A phenylalanine, set in a loop just ahead of a β-strand, is the most distinctive residue of this site on a transcriptional repressor from Cerasicoccus. The binder is a 65-residue miniprotein. All the structures here are predictions, and every change in binding is a computer model's judgment of a predicted interface, not a measurement.

The target sequence, possibly one domain of the protein: MGKIFRETKQRAAILATLRIAEHPLTPKEIREQAADHAPGLGIATVYRNIRLLLDSQEIEALEVPGHRTCYLLPRSNQRAVVICRKTNRVRLAEGMDIKIDHDSLPEGFQPEEIEIYIYGQFVDED

The starting binder: MLEIERRDDNYLQLVYEWDYLDKNGEPVTIIIKITVPKSDDFDEDRAARLIKLMAALVELLIKQQ

This is the structural model for those sequences.
């Protein structure tokens, strides 16, 4: 009883953390930011819940070249990924929703996935 | 620079990377990855031109920000 309730609470804390952040997080960042809602949350528990949430399709993995895997709530639209070279923070680009019009693509060119990664420095980083 | 990588038996990944300096002189790197189904219809030259056009458009949008 208590173990099942605690695991449900830990999973909910992780999901709430991702919802509040509104940007991709690493497992370390998830643990740090979820700790206020689920004290005593260990990194091994975070990885276990990430695996479960991926299997249930409640979160997505974001594989950024040269960066640790990040996780986020499932996206409805593709957005460019912006990486700060100084802080290694990862964000989804605001105002840069680049949508591919399939009618504009060359005939016979049918991409399954298009990923755009932009590495630079964020002006608003504190 | 355009590279083509076999992602698995059914897909190819086109990777384009280029570097430029923003208006403040800071380096920016853009990487575009396009995953396409492996097929006889695939034309590398047309895909490369499309990727370069997309990269140029992305650069223009960034500079306007």
């Amino acid at each position: 009883m208590g173990k099942i309730f605690r695991e449900t609470k830990q999973r909910a804390a992780i999901l709430a953390t991702l919802r509040i952040a509104e940007h991709p997080l690493t497992p370390k960042e998830i643990r740090e930011q979820a700790a206020d809602h689920a004290p005593g949350l260990g990194i091994a528990t975070v990885y276990r819940n990430i695996r479960l949430l991926l299997d249930s399709q409640e979160i997505e993995a974001l594989e950024v070249p040269g960066h640790r895997t990040c996780y986020l709530l499932p996206r409805s639209n593709q957005r460019a990924v912006v990486i700060c070279r100084k802080t290694n923070r990862v964000r989804l680009a605001e105002g840069m929703d680049i949508k591919i019009d399939h009618d504009s693509l060359p005939e016979g060119f049918q991409p399954e996935e298009i990923e755009i990664y932009i590495y630079g420095q964020f002006v608003d980083e504190d | 620079m355009l590279e083509i990588e076999r992602r698995d038996d059914n897909y190819l990944q086109l990777v384009y990377e280029w570097d430029y300096l923003d208006k403040n002189g800071e380096p920016v790197t853009i990487i575009i990855k396009i995953t396409v189904p492996k097929s006889d219809d695939f034309d590398e030259d047309r895909a490369a031109r499309l990727i370069k056009l997309m990269a140029a458009l992305v650069e223009l949008l960034i500079k306007q920000q």

The binder's third strand pairs with the target strand running from E112 to Y119. Its helix lies against that phenylalanine, F109, and the target's M96, I98, I114, I116 and I118. Each trial mutates the running best, initially this starting design.

What does Y11H do on the binder's second strand? The tyrosine rests against the target's E112. With histidine, the modelled interaction stays about the same, and the mutation is not kept. H11 forms a hydrogen bond to E112, while the binder's L14 and R46 reach the target's F109 and P106. The new bond probably earns little because water competes for both partners.

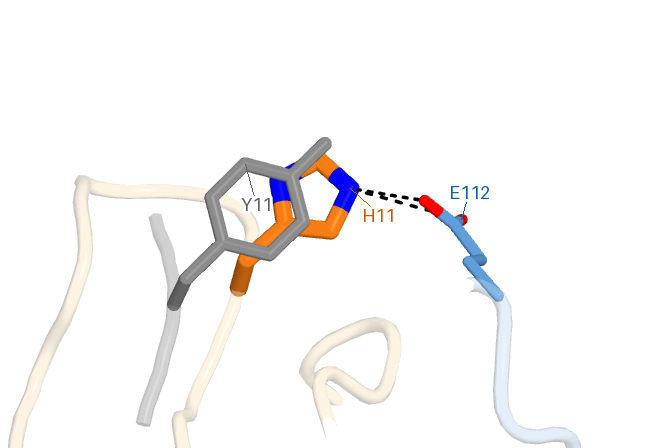
Y11H beside the target's E112, with the old side chain in gray, the new one in orange and target residues in blue. Each close-up shows one of several predicted models, with close polar atoms joined by dashes; a bond that most other predictions lack is treated as absent in the text.

How does the binder's third strand respond to V28W? The valine only grazes the target's R85, I118 and Y119. The modelled interaction becomes much weaker, so valine stays. The variant cannot be placed on the target with confidence, which leaves no contacts to interpret. Tryptophan may be too bulky for this end of the paired strands.

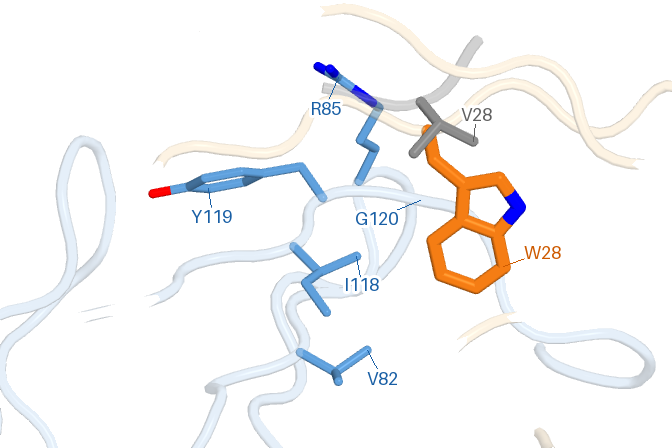
V28W with the target's V82, R85, I118, Y119 and G120.

What about K33E, farther along that strand? The lysine lies against the target's E115 and Y117, and its backbone hydrogen-bonds with that of E115. This trial sharply weakens the modelled interaction and is discarded. No reliable bound arrangement emerges, but a plausible cause is the charge reversal, which would put one carboxylate next to another at E115.

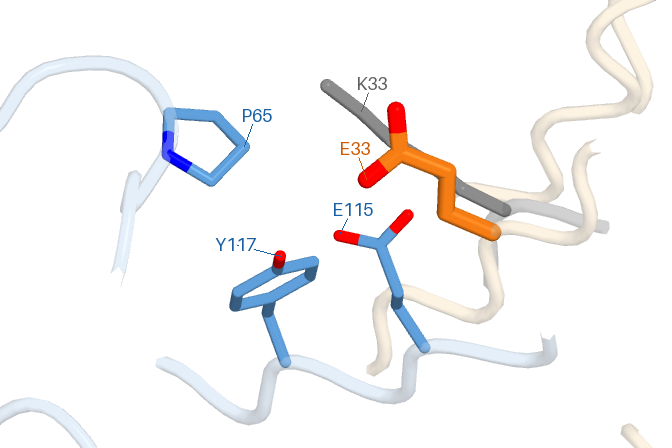
K33E, laid onto the earlier design's pose, with the target's P65, E115 and Y117.

What happens with I30M? This third-strand isoleucine sits against the target's I118. Methionine makes the modelled interaction far weaker and is dropped. The prediction settles on no dependable complex, so the reason is uncertain. Both side chains are hydrophobic, but the β-branched isoleucine favors a strand and may hold a shape that flexible methionine does not.

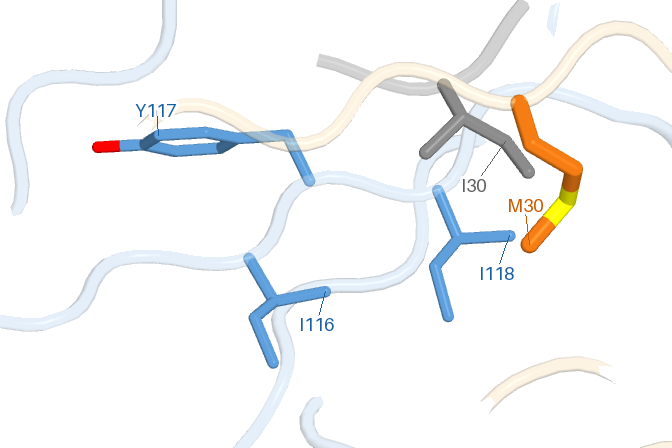
I30M with the target's I116, Y117 and I118.

And if I30M comes together with K33P? In the running best, I30 touches the target's I118, while K33 touches Y117 and pairs with E115. Again the modelled interaction weakens greatly, and neither mutation is retained. The binder's placement is unreliable here too. Proline lacks the backbone NH used in strand pairing, but I30M already has this effect alone, so the trial cannot show what proline costs.

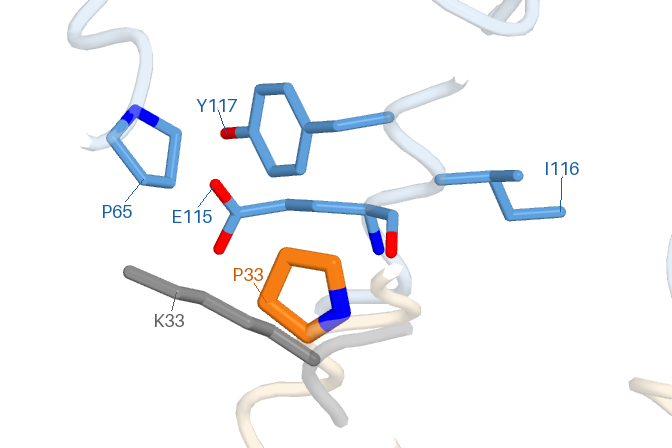
K33P, laid onto the earlier design's pose, with the target's P65, E115, I116 and Y117.

What comes of combining K33R with L57Q? K33 lies across the target's E115 and Y117, whereas L57, in the binder's helix, has no consistent target contact. The modelled interaction gets stronger, and the pair is carried into a new running best.

R33 keeps the backbone pairing and adds a salt bridge with E115. Q57 hydrogen-bonds to the backbone of the target's K99. The binder's L14, I31 and R46 also pick up the target's F109, P65 and P106, respectively. Both new polar contacts could help, and the credit cannot be divided between the mutations.

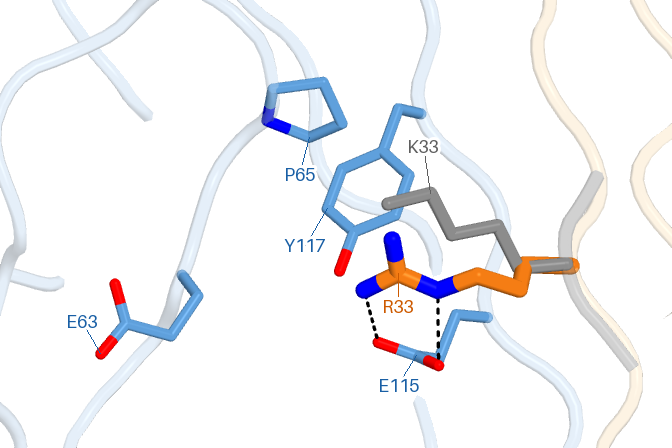
K33R with the target's E63, P65, E115 and Y117.

How do E26D and L61P fare together? E26, on the binder's third strand, just brushes the target's Q121, and L61, late in the helix, leans on the target's M96 and I98. The result is a far weaker modelled interaction, and the running best stands.

D26 brushes Q121 as before, but P61 makes no lasting target contact, and the binder's neighboring I62 loses the target's I118. Distortion of the helix by proline is the likelier cause, although neither mutation is tested alone.

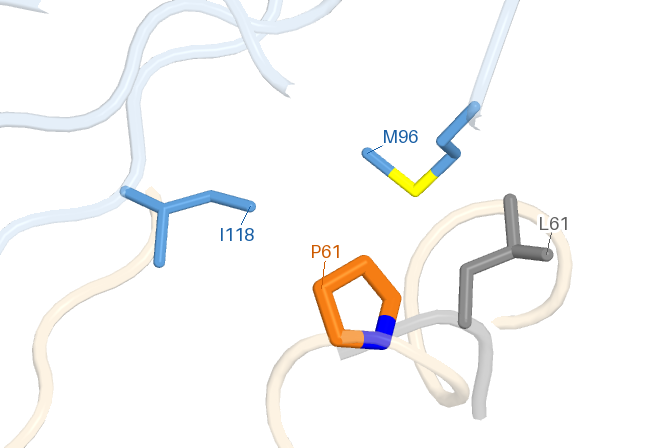
L61P, with the old binder laid onto the new pose, and the target's M96 and I118.

What does R33W change? The binder's arginine has both backbone pairing and a salt bridge with the target's E115. The modelled interaction is much weaker with tryptophan, so arginine remains. W33 preserves the pairing and lies against the target's P65 and Y117, but the salt bridge is gone and the binder's I31 loses P65. Taken with K33E, this suggests that the position needs a positive charge more than extra hydrophobic surface.

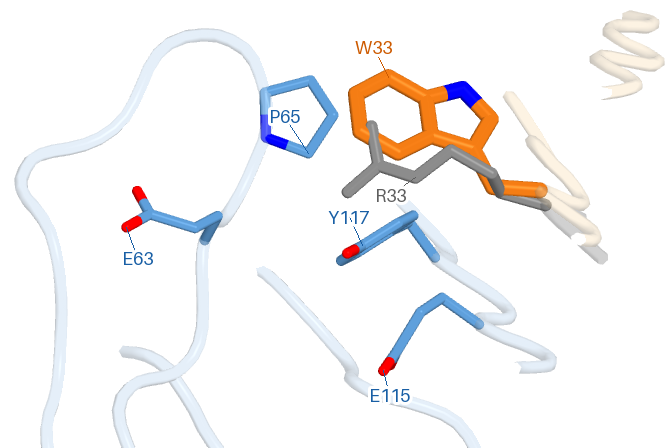
R33W with the target's E63, P65, E115 and Y117.

What is the effect of I31L? This third-strand isoleucine contacts the target's P65, Y117 and Y119, and pairs through its backbone with Y117. Little changes in the modelled interaction, and the mutation is set aside. Leucine gives up Y119 but holds P65, Y117 and the pairing, which is apparently enough.

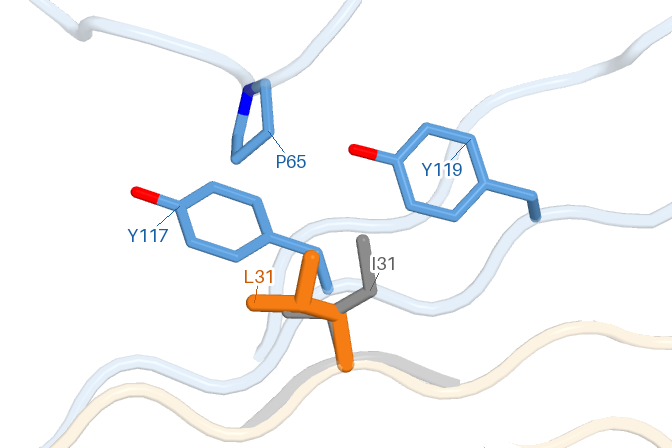
I31L with the target's P65, Y117 and Y119.

Does L61M make a difference in the helix? The leucine touches the target's M96 and I98. The modelled interaction holds roughly level, leaving the running best as it is. Methionine keeps only I98, so the M96 contact seems dispensable when the replacement still suits a helix.

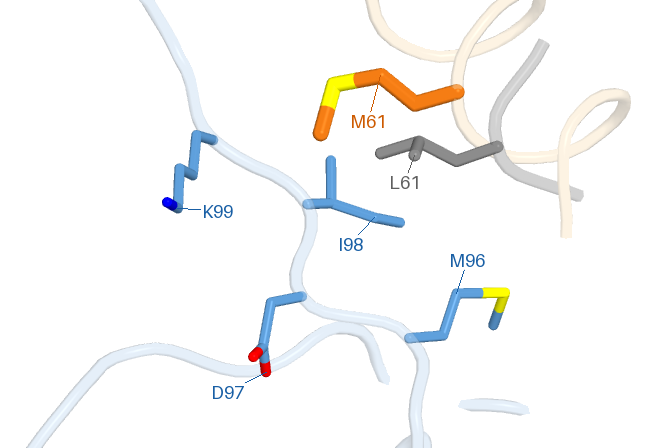
L61M with the target's M96, D97, I98 and K99.

What follows from Y11F? The binder's tyrosine rests on the target's E112. Removing its hydroxyl leaves the modelled interaction essentially unchanged, and tyrosine is retained. F11 rests on E112 in the same way. With histidine also neutral, the position appears indifferent among these three rings.

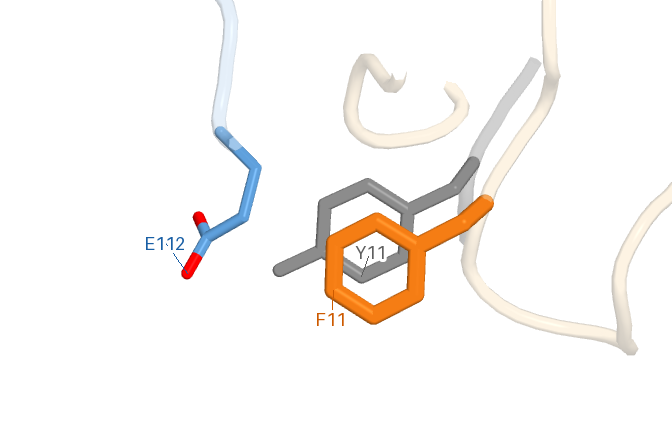
Y11F beside the target's E112.

How does I32L play out in the middle of the pairing strand? The isoleucine makes only glancing contact with the target's I114, E115 and I116. Leucine strengthens the modelled interaction and joins the running best. It touches those residues just as lightly, so its own contacts do not explain the gain. A salt bridge appears between the binder's R7 and the target's E113, perhaps through a small shift in how the binder's sheet sits.

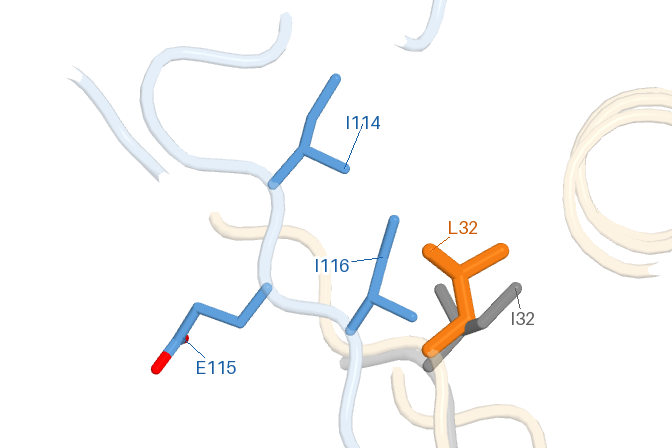
I32L with the target's I114, E115 and I116.

What does the helix make of L61W? In the current running best, the leucine contacts the target's I98. The modelled interaction comes out about even, and tryptophan is not adopted.

W61 spreads over the target's A93, G95 and M96 and hydrogen-bonds to the G95 backbone. Elsewhere, contacts are traded: the binder's M54 and Q57 reach the target's I98, while its I34 and L50 lose the target's F109 and P106. The gains and losses may simply cancel.

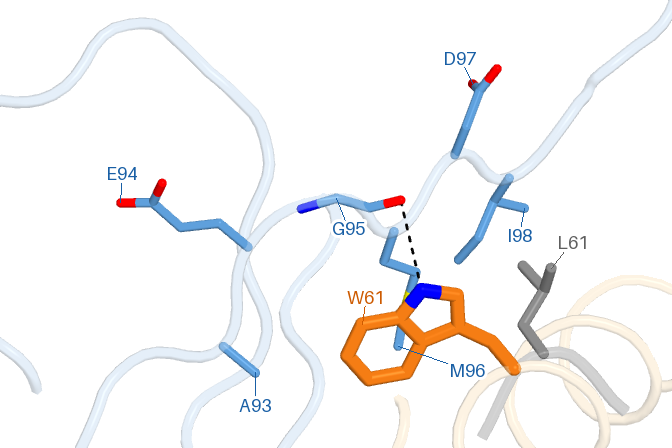
L61W with the target's A93, E94, G95, M96, D97 and I98.

And L61Q, at the same position? The starting point is again leucine against the target's I98. A stronger modelled interaction results, and this variant becomes the running best.

Q61 still touches I98, adds the target's K99 and hydrogen-bonds to the K99 backbone. The binder's I30 and V36 gain the target's I118 and Q110, and its D41 bonds to the backbone of the target's G108, though L14 leaves F109. Glutamine probably suits the spot because it bonds to the backbone while staying on I98, a combination that neither methionine nor tryptophan achieves.

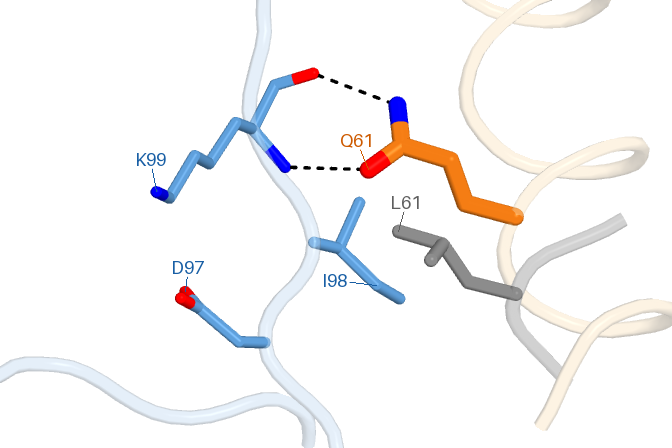
L61Q with the target's D97, I98 and K99.

Does the charge reversal R46E matter? This arginine in the binder's helix lies against the target's P106. There is no appreciable change in the modelled interaction, and arginine stays. E46 has no persistent target contact, which suggests that neither the touch on P106 nor the positive charge contributes much here.

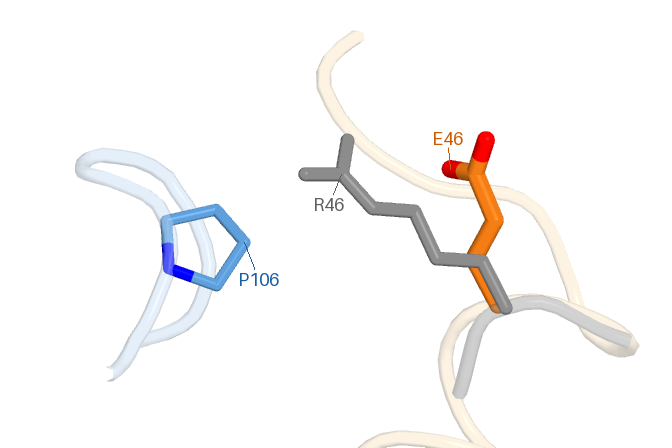
R46E beside the target's P106.

What does one more carbon do in V58I? The valine, in the binder's helix, touches the target's I98 and I116. The modelled interaction is about as strong as before, so the mutation is not carried forward. I58 keeps only I116. The binder's L14, A47 and I51 gain the target's F109, while its T29 stops packing against the target's Y119 and its S39 and D41 lose G108. The larger side chain seems to redistribute contacts without a net benefit.

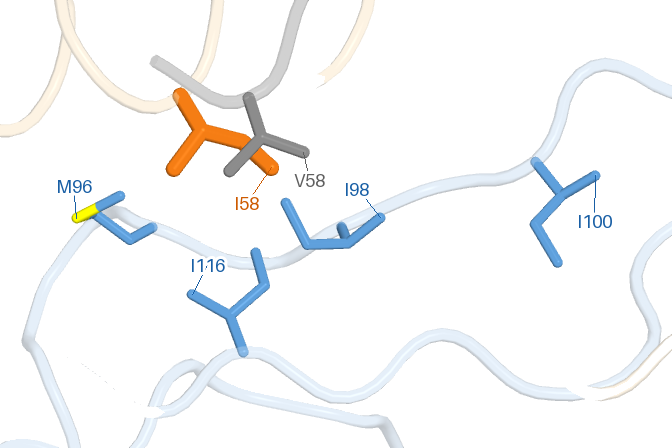
V58I with the target's M96, I98, I100 and I116.

The best design overall carries I32L, K33R, L57Q and L61Q. Its modelled interaction is far stronger than that of the starting design, and its interface is predicted with confidence.

Its sequence: MLEIERRDDNYLQLVYEWDYLDKNGEPVTIILRITVPKSDDFDEDRAARLIKLMAAQVELQIKQQ

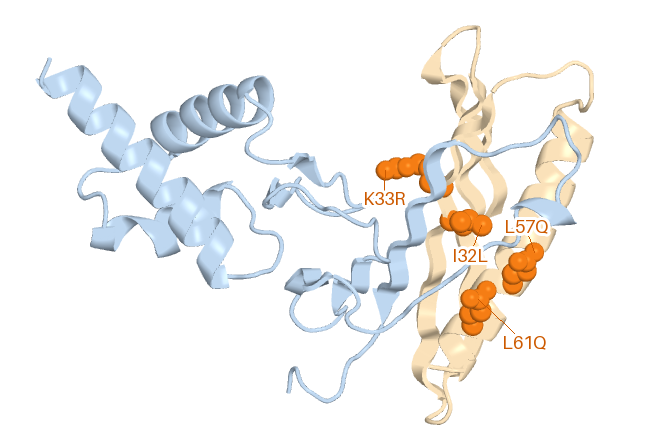
The whole final complex, with the target in pale blue, the binder in pale orange and the side chains that differ from the start as orange spheres.

What does this target want from a binder? The predictions favor a strand whose positions 29, 31, 33 and 35 pair with the target's backbone from Y119 to E112. Along it they favor a small residue at 28, isoleucine at 30, isoleucine or leucine at 31, and leucine at 32. Position 33 calls for a positive side chain facing the target's E115, and in the best design the binder's R7 meets the neighboring E113.

Hydrophobic side chains carry much of the remaining interface. The binder's I34, V36, F42 and L50 gather around the target's F109, while its M54, V58 and I62 cover the target's I98, I100, I114, I116 and I118. Near the helix end, the predictions favor glutamines that reach the target's backbone: Q61 bonds to K99, and Q57, tested only together with R33, bonds to D101 in the final complex.

Binder positions 11, 46 and 58 tolerate the substitutions tried. The predictions argue against tryptophan at 28, methionine at 30, glutamate or tryptophan at 33 and, less certainly, proline in the pairing strand or the helix.